# A nanobody against a Bradyrhizobium acyl-CoA dehydrogenase

The starting design was a 119-residue nanobody that lay across a largely helical face of its target, using all three CDRs and part of its framework. The target was an acyl-CoA dehydrogenase from Bradyrhizobium, or possibly one domain of it.

Target sequence: MNYAEFTNDSLTMMYEAVRGALAADDALRGEGEEPRFRVRETPEWKLHASALEAEMLKRGMFFGAIDWSSGQPDLPFER

Starting nanobody: EVQLVESGGGLVQPGGSLTLSCAASGSISNIIYMAWYRQAPGKKRELVAGITNDDNTRYMDSVKGRFTISRDNAKNSVYLQMNSLRAEDTAVYYCAAAVWLDGDEELYWGQGTLVTVSS

Backbone model:
């Protein structure tokens, strides 16, 4: 994919779509179901997200980074 | 393979309204977002509005407050309600679907529907 050909709004849309796919998978996994998009299981998703981030950073865009860790339960503090 | 069928384009006066429709068929289970793009003569194709799988929406600045994207998951369809149309909205409008296939995102495009805003 040639990320340089997309407008800022298109790049942002693509990035939010990765976040949404990850969230949809995590919700299904929390219900004991198979993930729909297999985002965490498919390294190409993270590569795609990183390529989007690189192009957005090159253009000086601001964005909220995707939290790849949010599918894990919080551990209790010992203290 | 995803097929996209657009409808709803036409000629409308400034200030008028139109609703564009796009129905997706084929291998639709892997659609991650759908969107409307437009292209005026001599211009680059630009995002007008998009909607993600989890119903997050995005609009280009010039259409905010006038255009609304919505989705009907039962029909695998998206709609673009266009209100308060202006001459600068004249373009061919394309439905797009982004599909995750074999480790990459692929964009599928409809044939386009012409919207002309003229008095």
């Amino acid at each position: 994919m040639n990320y340089a050909e997309f407008t800022n709004d298109s790049l942002t849309m693509m990035y939010e779509a990765v976040r949404g796919a990850l969230a949809a998978d995590d919700a299904l996994r929390g219900e004991g179901e198979e993930p729909r998009f297999r985002v965490r299981e498919t390294p190409e998703w993270k590569l795609h997200a990183s390529a989007l981030e690189a192009e957005m950073l090159k253009r000086g865009m601001f964005f909220g980074a995707i939290d790849w860790s949010s599918g894990q339960p919080d551990l209790p503090f010992e203290r | 393979e995803v097929q996209l069928v657009e409808s709803g384009g036409g000629l409308v006066q400034p200030g008028g309204s139109l609703t564009l429709s796009c129905a997706a068929s084929g291998s639709i289970s892997n659609i991650i977002y759908m969107a409307w793009y437009r292209q005026a003569p001599g211009k680059k194709r630009e995002l007008v509005a998009g909607i993600t799988n989890d119903d997050n929406t995005r609009y280009m600045d010039s259409v905010k407050g006038r255009f609304t994207i919505s989705r009907d998951n039962a029909k695998n369809s998206v709609y673009l309600q266009m209100n308060s149309l202006r001459a600068e909205d004249t373009a061919v409008y394309y439905c797009a679907a982004a599909v995750w296939l074999d480790g990459d995102e692929e964009l599928y495009w409809g044939q386009g529907t012409l919207v002309t805003v003229s008095s």

The structures and changes in binding described here were all computed, not measured. Residues are numbered sequentially along each chain, not by an antibody scheme.

In CDR1, Tyr33 rested on the target's Met13, Met14 and Ala17, and Ile32 on its Phe37 and Trp45. CDR2 reached from the target's Asp9, paired with Arg58, to its Arg36 and Phe37, met by Asn53. In CDR3, Trp100 lay against target Glu44, Trp45 and His48, and Leu107 against target Phe6. The framework contributed Tyr37 and Leu47.

Each trial altered the best design so far, called the template, and was judged against it.

## CDR3 at Trp45 and CDR1 around Ala17

In trial 1, the variant with tyrosine in place of Trp100 was predicted to bind the target worse. Tyrosine still leaned on target Trp45 and His48, but exchanged the packing against Glu44 for a hydrogen bond to that residue's backbone. The bond apparently did not make up for losing the broad indole ring.

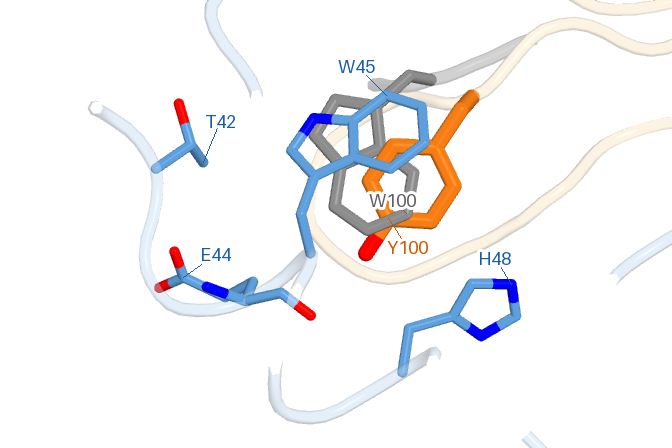
Tyrosine in place of Trp100 near target Glu44, Trp45 and His48, with the old side chain gray, the new one orange and target residues blue. Dashes in these pictures mark polar contacts in a single prediction; only those that persist from model to model count as bonds in the text.

Trial 2, lysine in place of Tyr33: predicted binding deteriorated sharply versus the template. Lysine reached target Met13 and Ala17 but not Met14. The binder also lost the hydrogen bonds from Tyr37 to target Ser10 and from Asn53 to target Arg36, although its Asn56 gained one to target Glu16. A charge was probably costly on so nonpolar a patch.

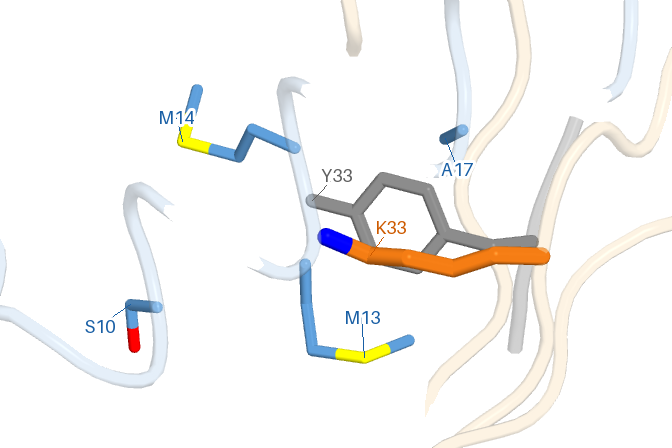
Lysine in place of Tyr33, with target Ser10, Met13, Met14 and Ala17.

In trial 3, the binder was given leucine in place of Trp100, and its modelled grip loosened greatly. The variant could not be placed reliably on the target, so there were no new contacts to inspect. Hydrophobicity alone seemed insufficient to replace the indole.

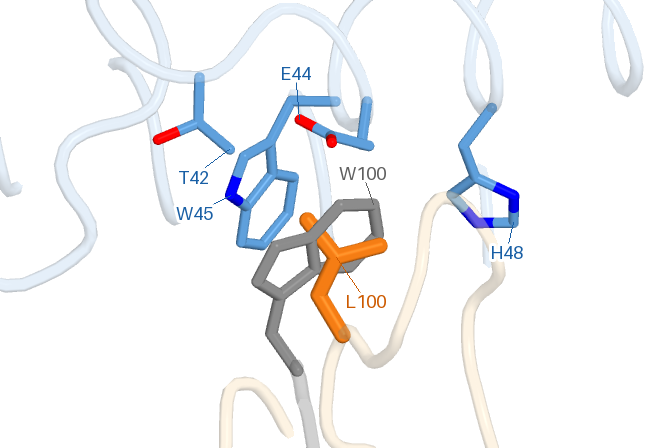
Leucine in place of Trp100, with target Glu44, Trp45 and His48.

For leucine in place of Ile32, in trial 4, binding was expected to hold. Both isomers sat against target Phe37 and Trp45, suggesting that this aromatic patch cared little where the side chain branched. The template kept isoleucine.

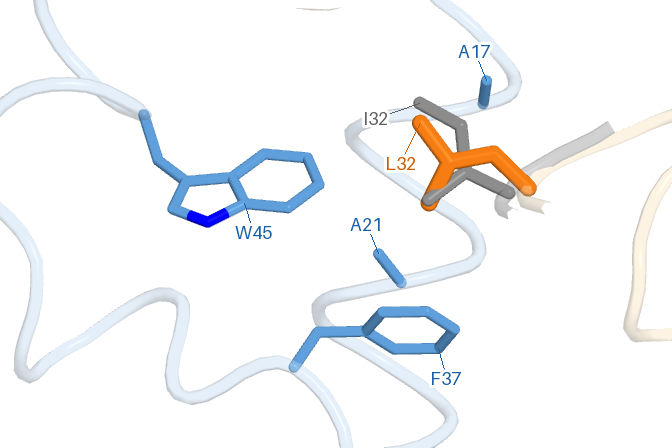
Leucine in place of Ile32, with target Ala17, Ala21, Phe37 and Trp45.

The trial 5 variant, with valine in place of Trp100, was predicted to bind less well. Valine touched target Trp45 but fell short of Glu44 and His48. That lost coverage plausibly accounted for the decline, though not for valine faring better than the larger leucine.

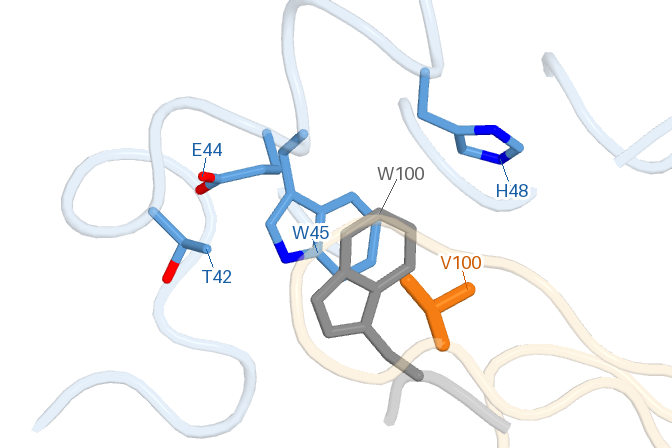
Valine in place of Trp100, with target Glu44, Trp45 and His48.

Trial 6, alanine in place of Asp54 and arginine in place of Trp100: computed binding fell far below the template's. Asp54 had only grazed target Gly20, whereas Trp100 had been well seated. With no dependable structure for the new complex, and both substitutions made together, the blame could not be divided.

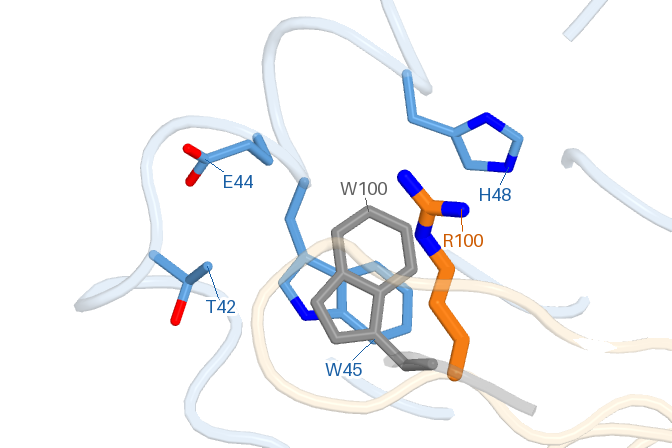
Arginine in place of Trp100, with target Glu44, Trp45 and His48.

Trial 7 put glutamate in place of Tyr33, and the predicted grip became much weaker. No trustworthy arrangement of the complex emerged. Since charges of both signs had now done badly, the likely problem was burying any charge against target Met13, Met14 and Ala17.

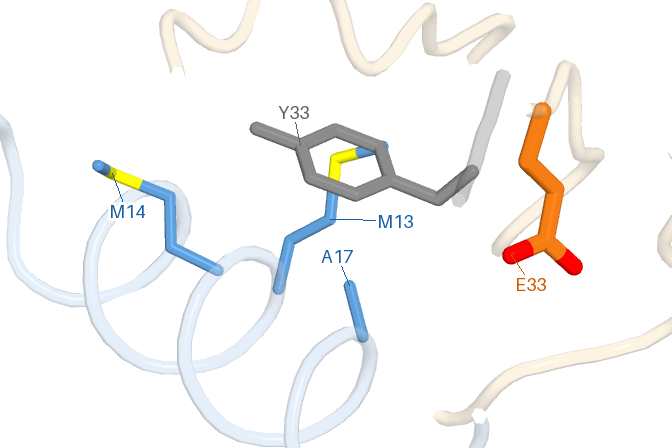
Glutamate in place of Tyr33, with target Met13, Met14 and Ala17.

## CDR2 along Arg19 and Gly20

For arginine in place of Asn56, in trial 8, binding was expected to rise. Asparagine had made no consistent contact, whereas arginine lay along target Arg19 and Gly20. The added packing seemingly outweighed both the nearness of two positive charges and some losses elsewhere, including the hydrogen bond from Asn53 to target Arg36. This variant became the template.

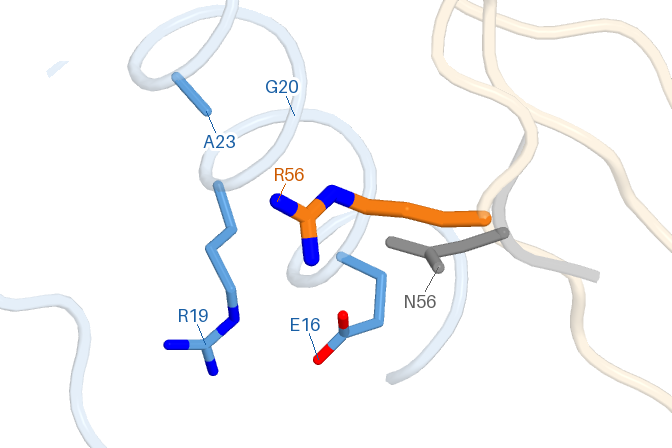
Arginine in place of Asn56, with target Glu16, Arg19, Gly20 and Ala23.

In trial 9, the variant with alanine in place of Asp54 was predicted to bind far worse. Alanine sat against target Gly20, as aspartate did in this template. The binder's Arg56 left Gly20 but gained a salt bridge to target Glu16. These contacts did not explain so large a drop; perhaps a polar side chain at 54 helped to shape the loop.

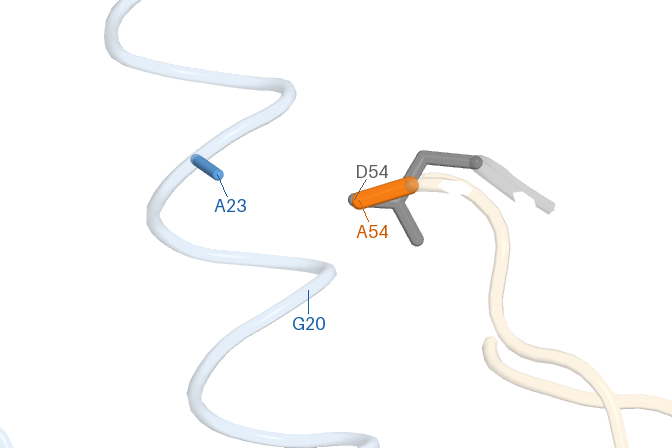
Alanine in place of Asp54, with target Gly20 and Ala23.

## CDR3 around His48, and the flanking contacts

Trial 10, alanine in place of Ser29 and methionine in place of Trp100: predicted binding declined relative to the template. Position 29 kept its backbone hydrogen bond to target Arg36, while methionine covered target Trp45 and His48 but missed Glu44. That resembled the earlier losses at 100, although neither substitution was tested alone.

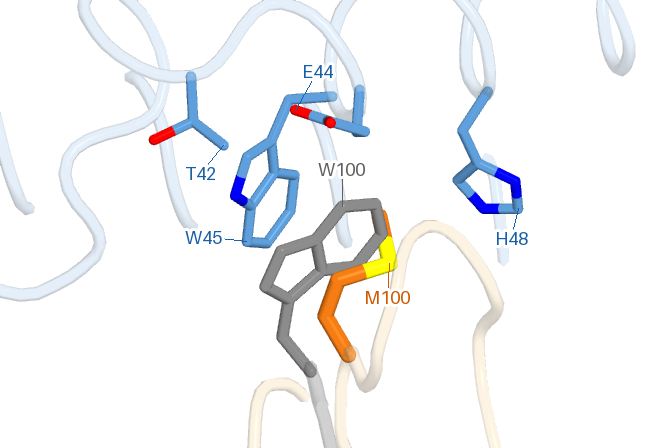
Methionine in place of Trp100, with target Glu44, Trp45 and His48.

In trial 11, the binder received alanine in place of Trp100, and its computed hold slackened severely. Of the indole's partners on the target, only Trp45 remained, and binder Asp104 lost its hydrogen bond to the backbone of target Met1. New packing in CDR1 and CDR2 evidently could not replace the missing ring.

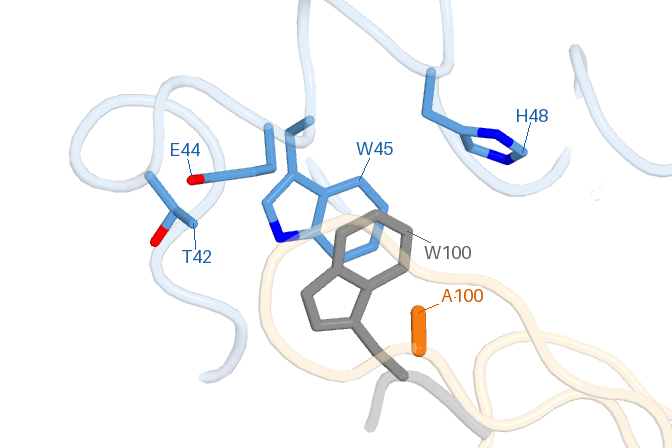
Alanine in place of Trp100, with target Glu44, Trp45 and His48.

For tyrosine in place of Arg58 together with tryptophan in place of Glu105, in trial 12, binding was expected to fall steeply. At 58, the salt bridge to target Asp9 gave way to a hydrogen bond and packing. At 105, tryptophan lay against target Met1, Trp45 and His48 but lacked glutamate's hydrogen bond to His48. Trading a charged side chain for aromatic bulk may have hurt at either site, or both.

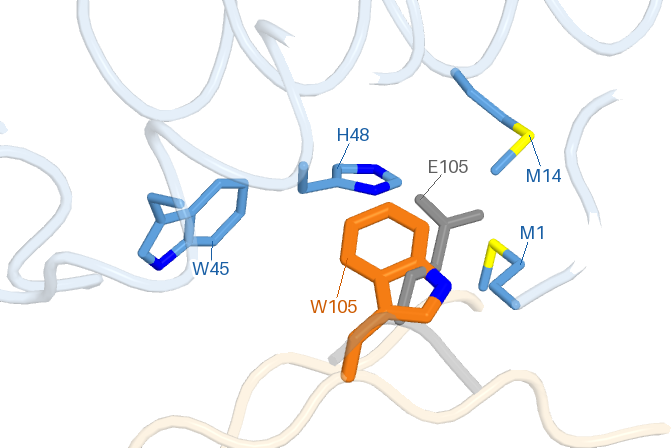
Tryptophan in place of Glu105, with target Met1, Met14, Trp45 and His48.

## CDR1 and CDR2 on the Met13 helix

The trial 13 variant, with alanine in place of Tyr33, was predicted to bind the target better. Alanine gave up target Met13 and Met14 and touched only Ala17. Meanwhile, binder Ile32 and Asn53 regained contact with target Phe37, and Thr52 shifted from target Ala17 to Glu16. A small, uncharged residue may have let the loops settle more comfortably, despite a few contacts lost elsewhere. Ala33 joined Arg56 in the template.

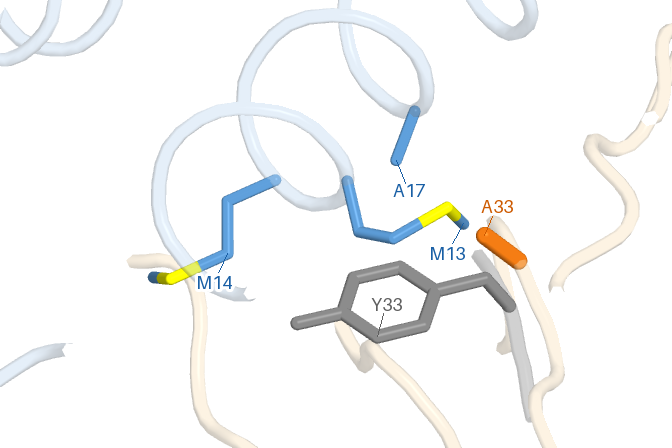
Alanine in place of Tyr33, with target Met13, Met14 and Ala17.

Trial 14, aspartate in place of Asn53 and glycine in place of Arg56: modelled binding worsened greatly against the template. Asn53 had rested on target Phe37. Arg56 had lain along target Arg19 and held Glu16 by a salt bridge and a hydrogen bond to its backbone. Neither replacement kept a lasting contact, and the nanobody sat differently on the target. Either substitution could have unseated CDR2.

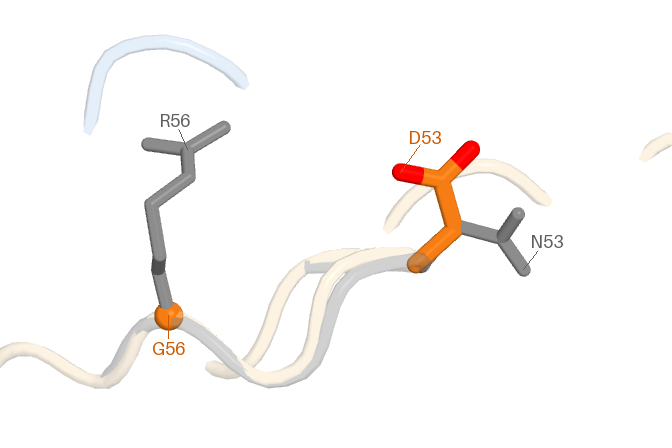
Glycine in place of Arg56 and aspartate in place of Asn53, with the old binder laid onto the new pose and no target residue near enough to draw.

## The contacts at Phe6, Arg36 and Thr12

Trial 15 gave the binder arginine in place of Leu107, which loosened its predicted grip. Leucine had bridged target Phe6 and Met14, while arginine kept only Phe6, and binder Ala33 came away from target Ala17. This greasy site probably suited a compact hydrocarbon better than a long, charged chain.

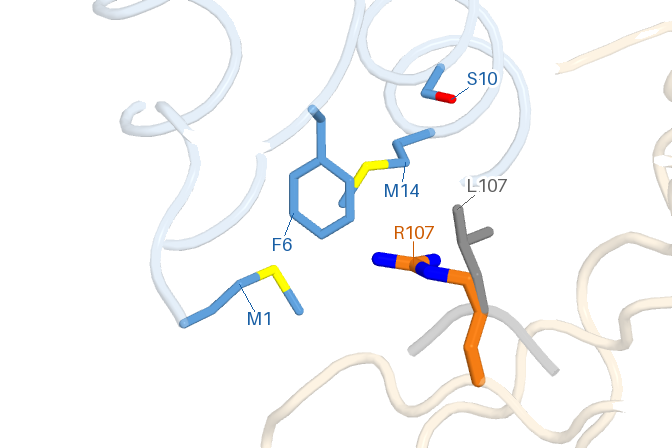
Arginine in place of Leu107, with target Met1, Phe6, Ser10 and Met14.

For arginine in place of Ser29, in trial 16, binding was expected to stay about level. The hydrogen bond to target Arg36 came from the binder's backbone and survived, which presumably explained why the side chain mattered so little. Serine stayed in the template.

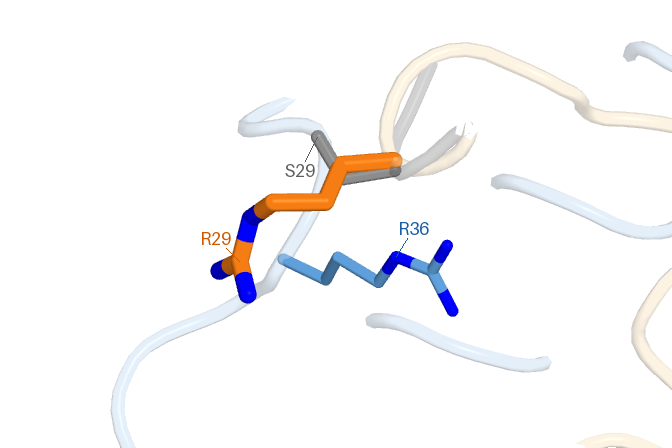
Arginine in place of Ser29, with target Arg36.

In trial 17, the variant with lysine in place of Arg58 was predicted to bind about as well. In this template Arg58 no longer paired with target Asp9 and simply leaned on Thr12, a job that the similarly long lysine could also do. Arginine was retained.

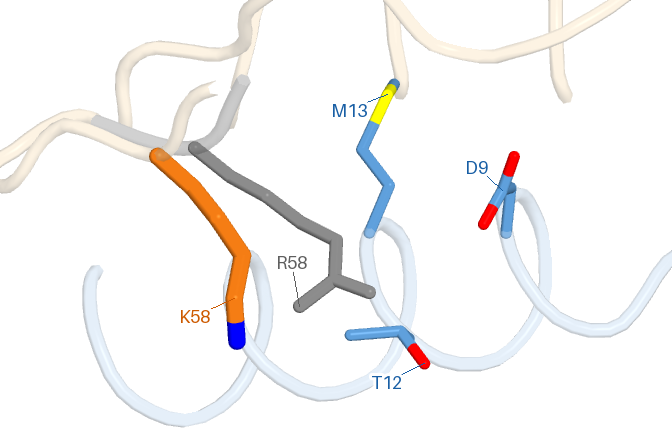
Lysine in place of Arg58, with target Asp9, Thr12 and Met13.

## CDR2 between Gly20 and Phe37

Trial 18, isoleucine in place of Asn53 and serine in place of Asp54: predicted binding improved over the template. The target partners were unchanged, Phe37 for position 53, and Gly20 and Ala23 for 54. Binder Tyr37 and Leu107 gained contact with target Met13, and Thr52 with target Gly20, while Arg56 lost its hydrogen bond to the backbone of target Glu16. Isoleucine may have offered the phenyl ring a better nonpolar surface while serine kept 54 polar, but their contributions could not be separated. Both were carried forward.

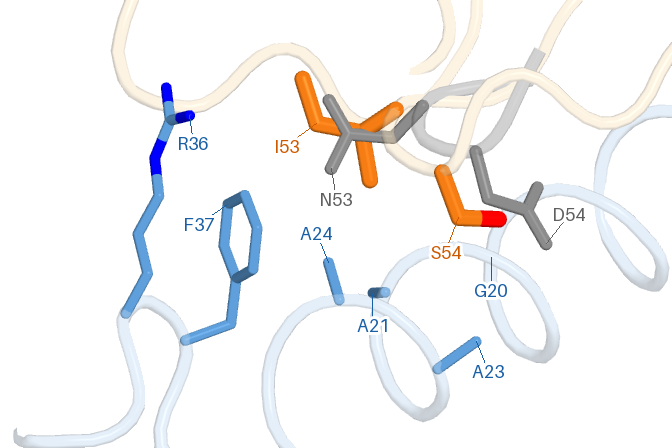
Isoleucine in place of Asn53 and serine in place of Asp54, with target Gly20, Ala23, Arg36 and Phe37.

## The whole interface

The trial 18 variant ranked highest in the series. It differed from the start by Ala33, Ile53, Ser54 and Arg56, had a confidently modelled interface, and was predicted to bind far better.

Final nanobody: EVQLVESGGGLVQPGGSLTLSCAASGSISNIIAMAWYRQAPGKKRELVAGITISDRTRYMDSVKGRFTISRDNAKNSVYLQMNSLRAEDTAVYYCAAAVWLDGDEELYWGQGTLVTVSS

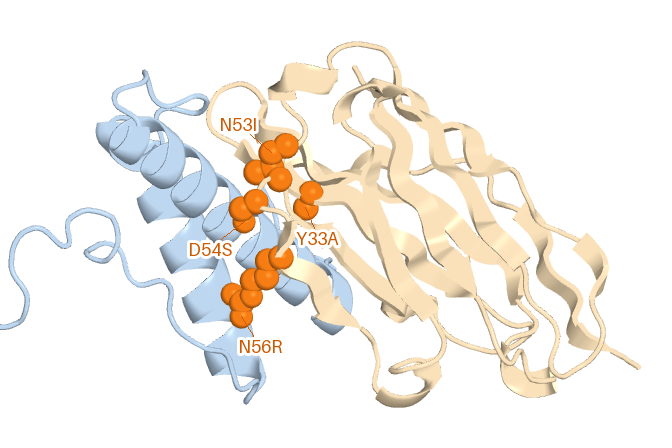
The whole final complex, with the target pale blue, the binder pale orange and the side chains that differ from the start as orange spheres.

The predictions favored a binder with tryptophan at 100, spread across target Glu44, Trp45 and His48; every variant lacking it did worse. They also favored aliphatic side chains on the target's nonpolar patches: isoleucine or leucine at 32 against Phe37 and Trp45, and leucine at 107 against Phe6, Met13 and Met14. At binder position 33, facing target Ala17, alanine was preferred to tyrosine.

In CDR2, the predictions favored the reach of arginine at 56 and the pairing of isoleucine at 53 with serine at 54. Binder position 29 tolerated arginine and 58 tolerated lysine, while Glu105 and Tyr37 kept their hydrogen bonds to target His48 and Ser10. The changes to avoid, as modelled, were any replacement of Trp100, a charge at 33, arginine at 107, alanine at 54, aspartate at 53 combined with glycine at 56, and aromatic rings at 58 and 105 together.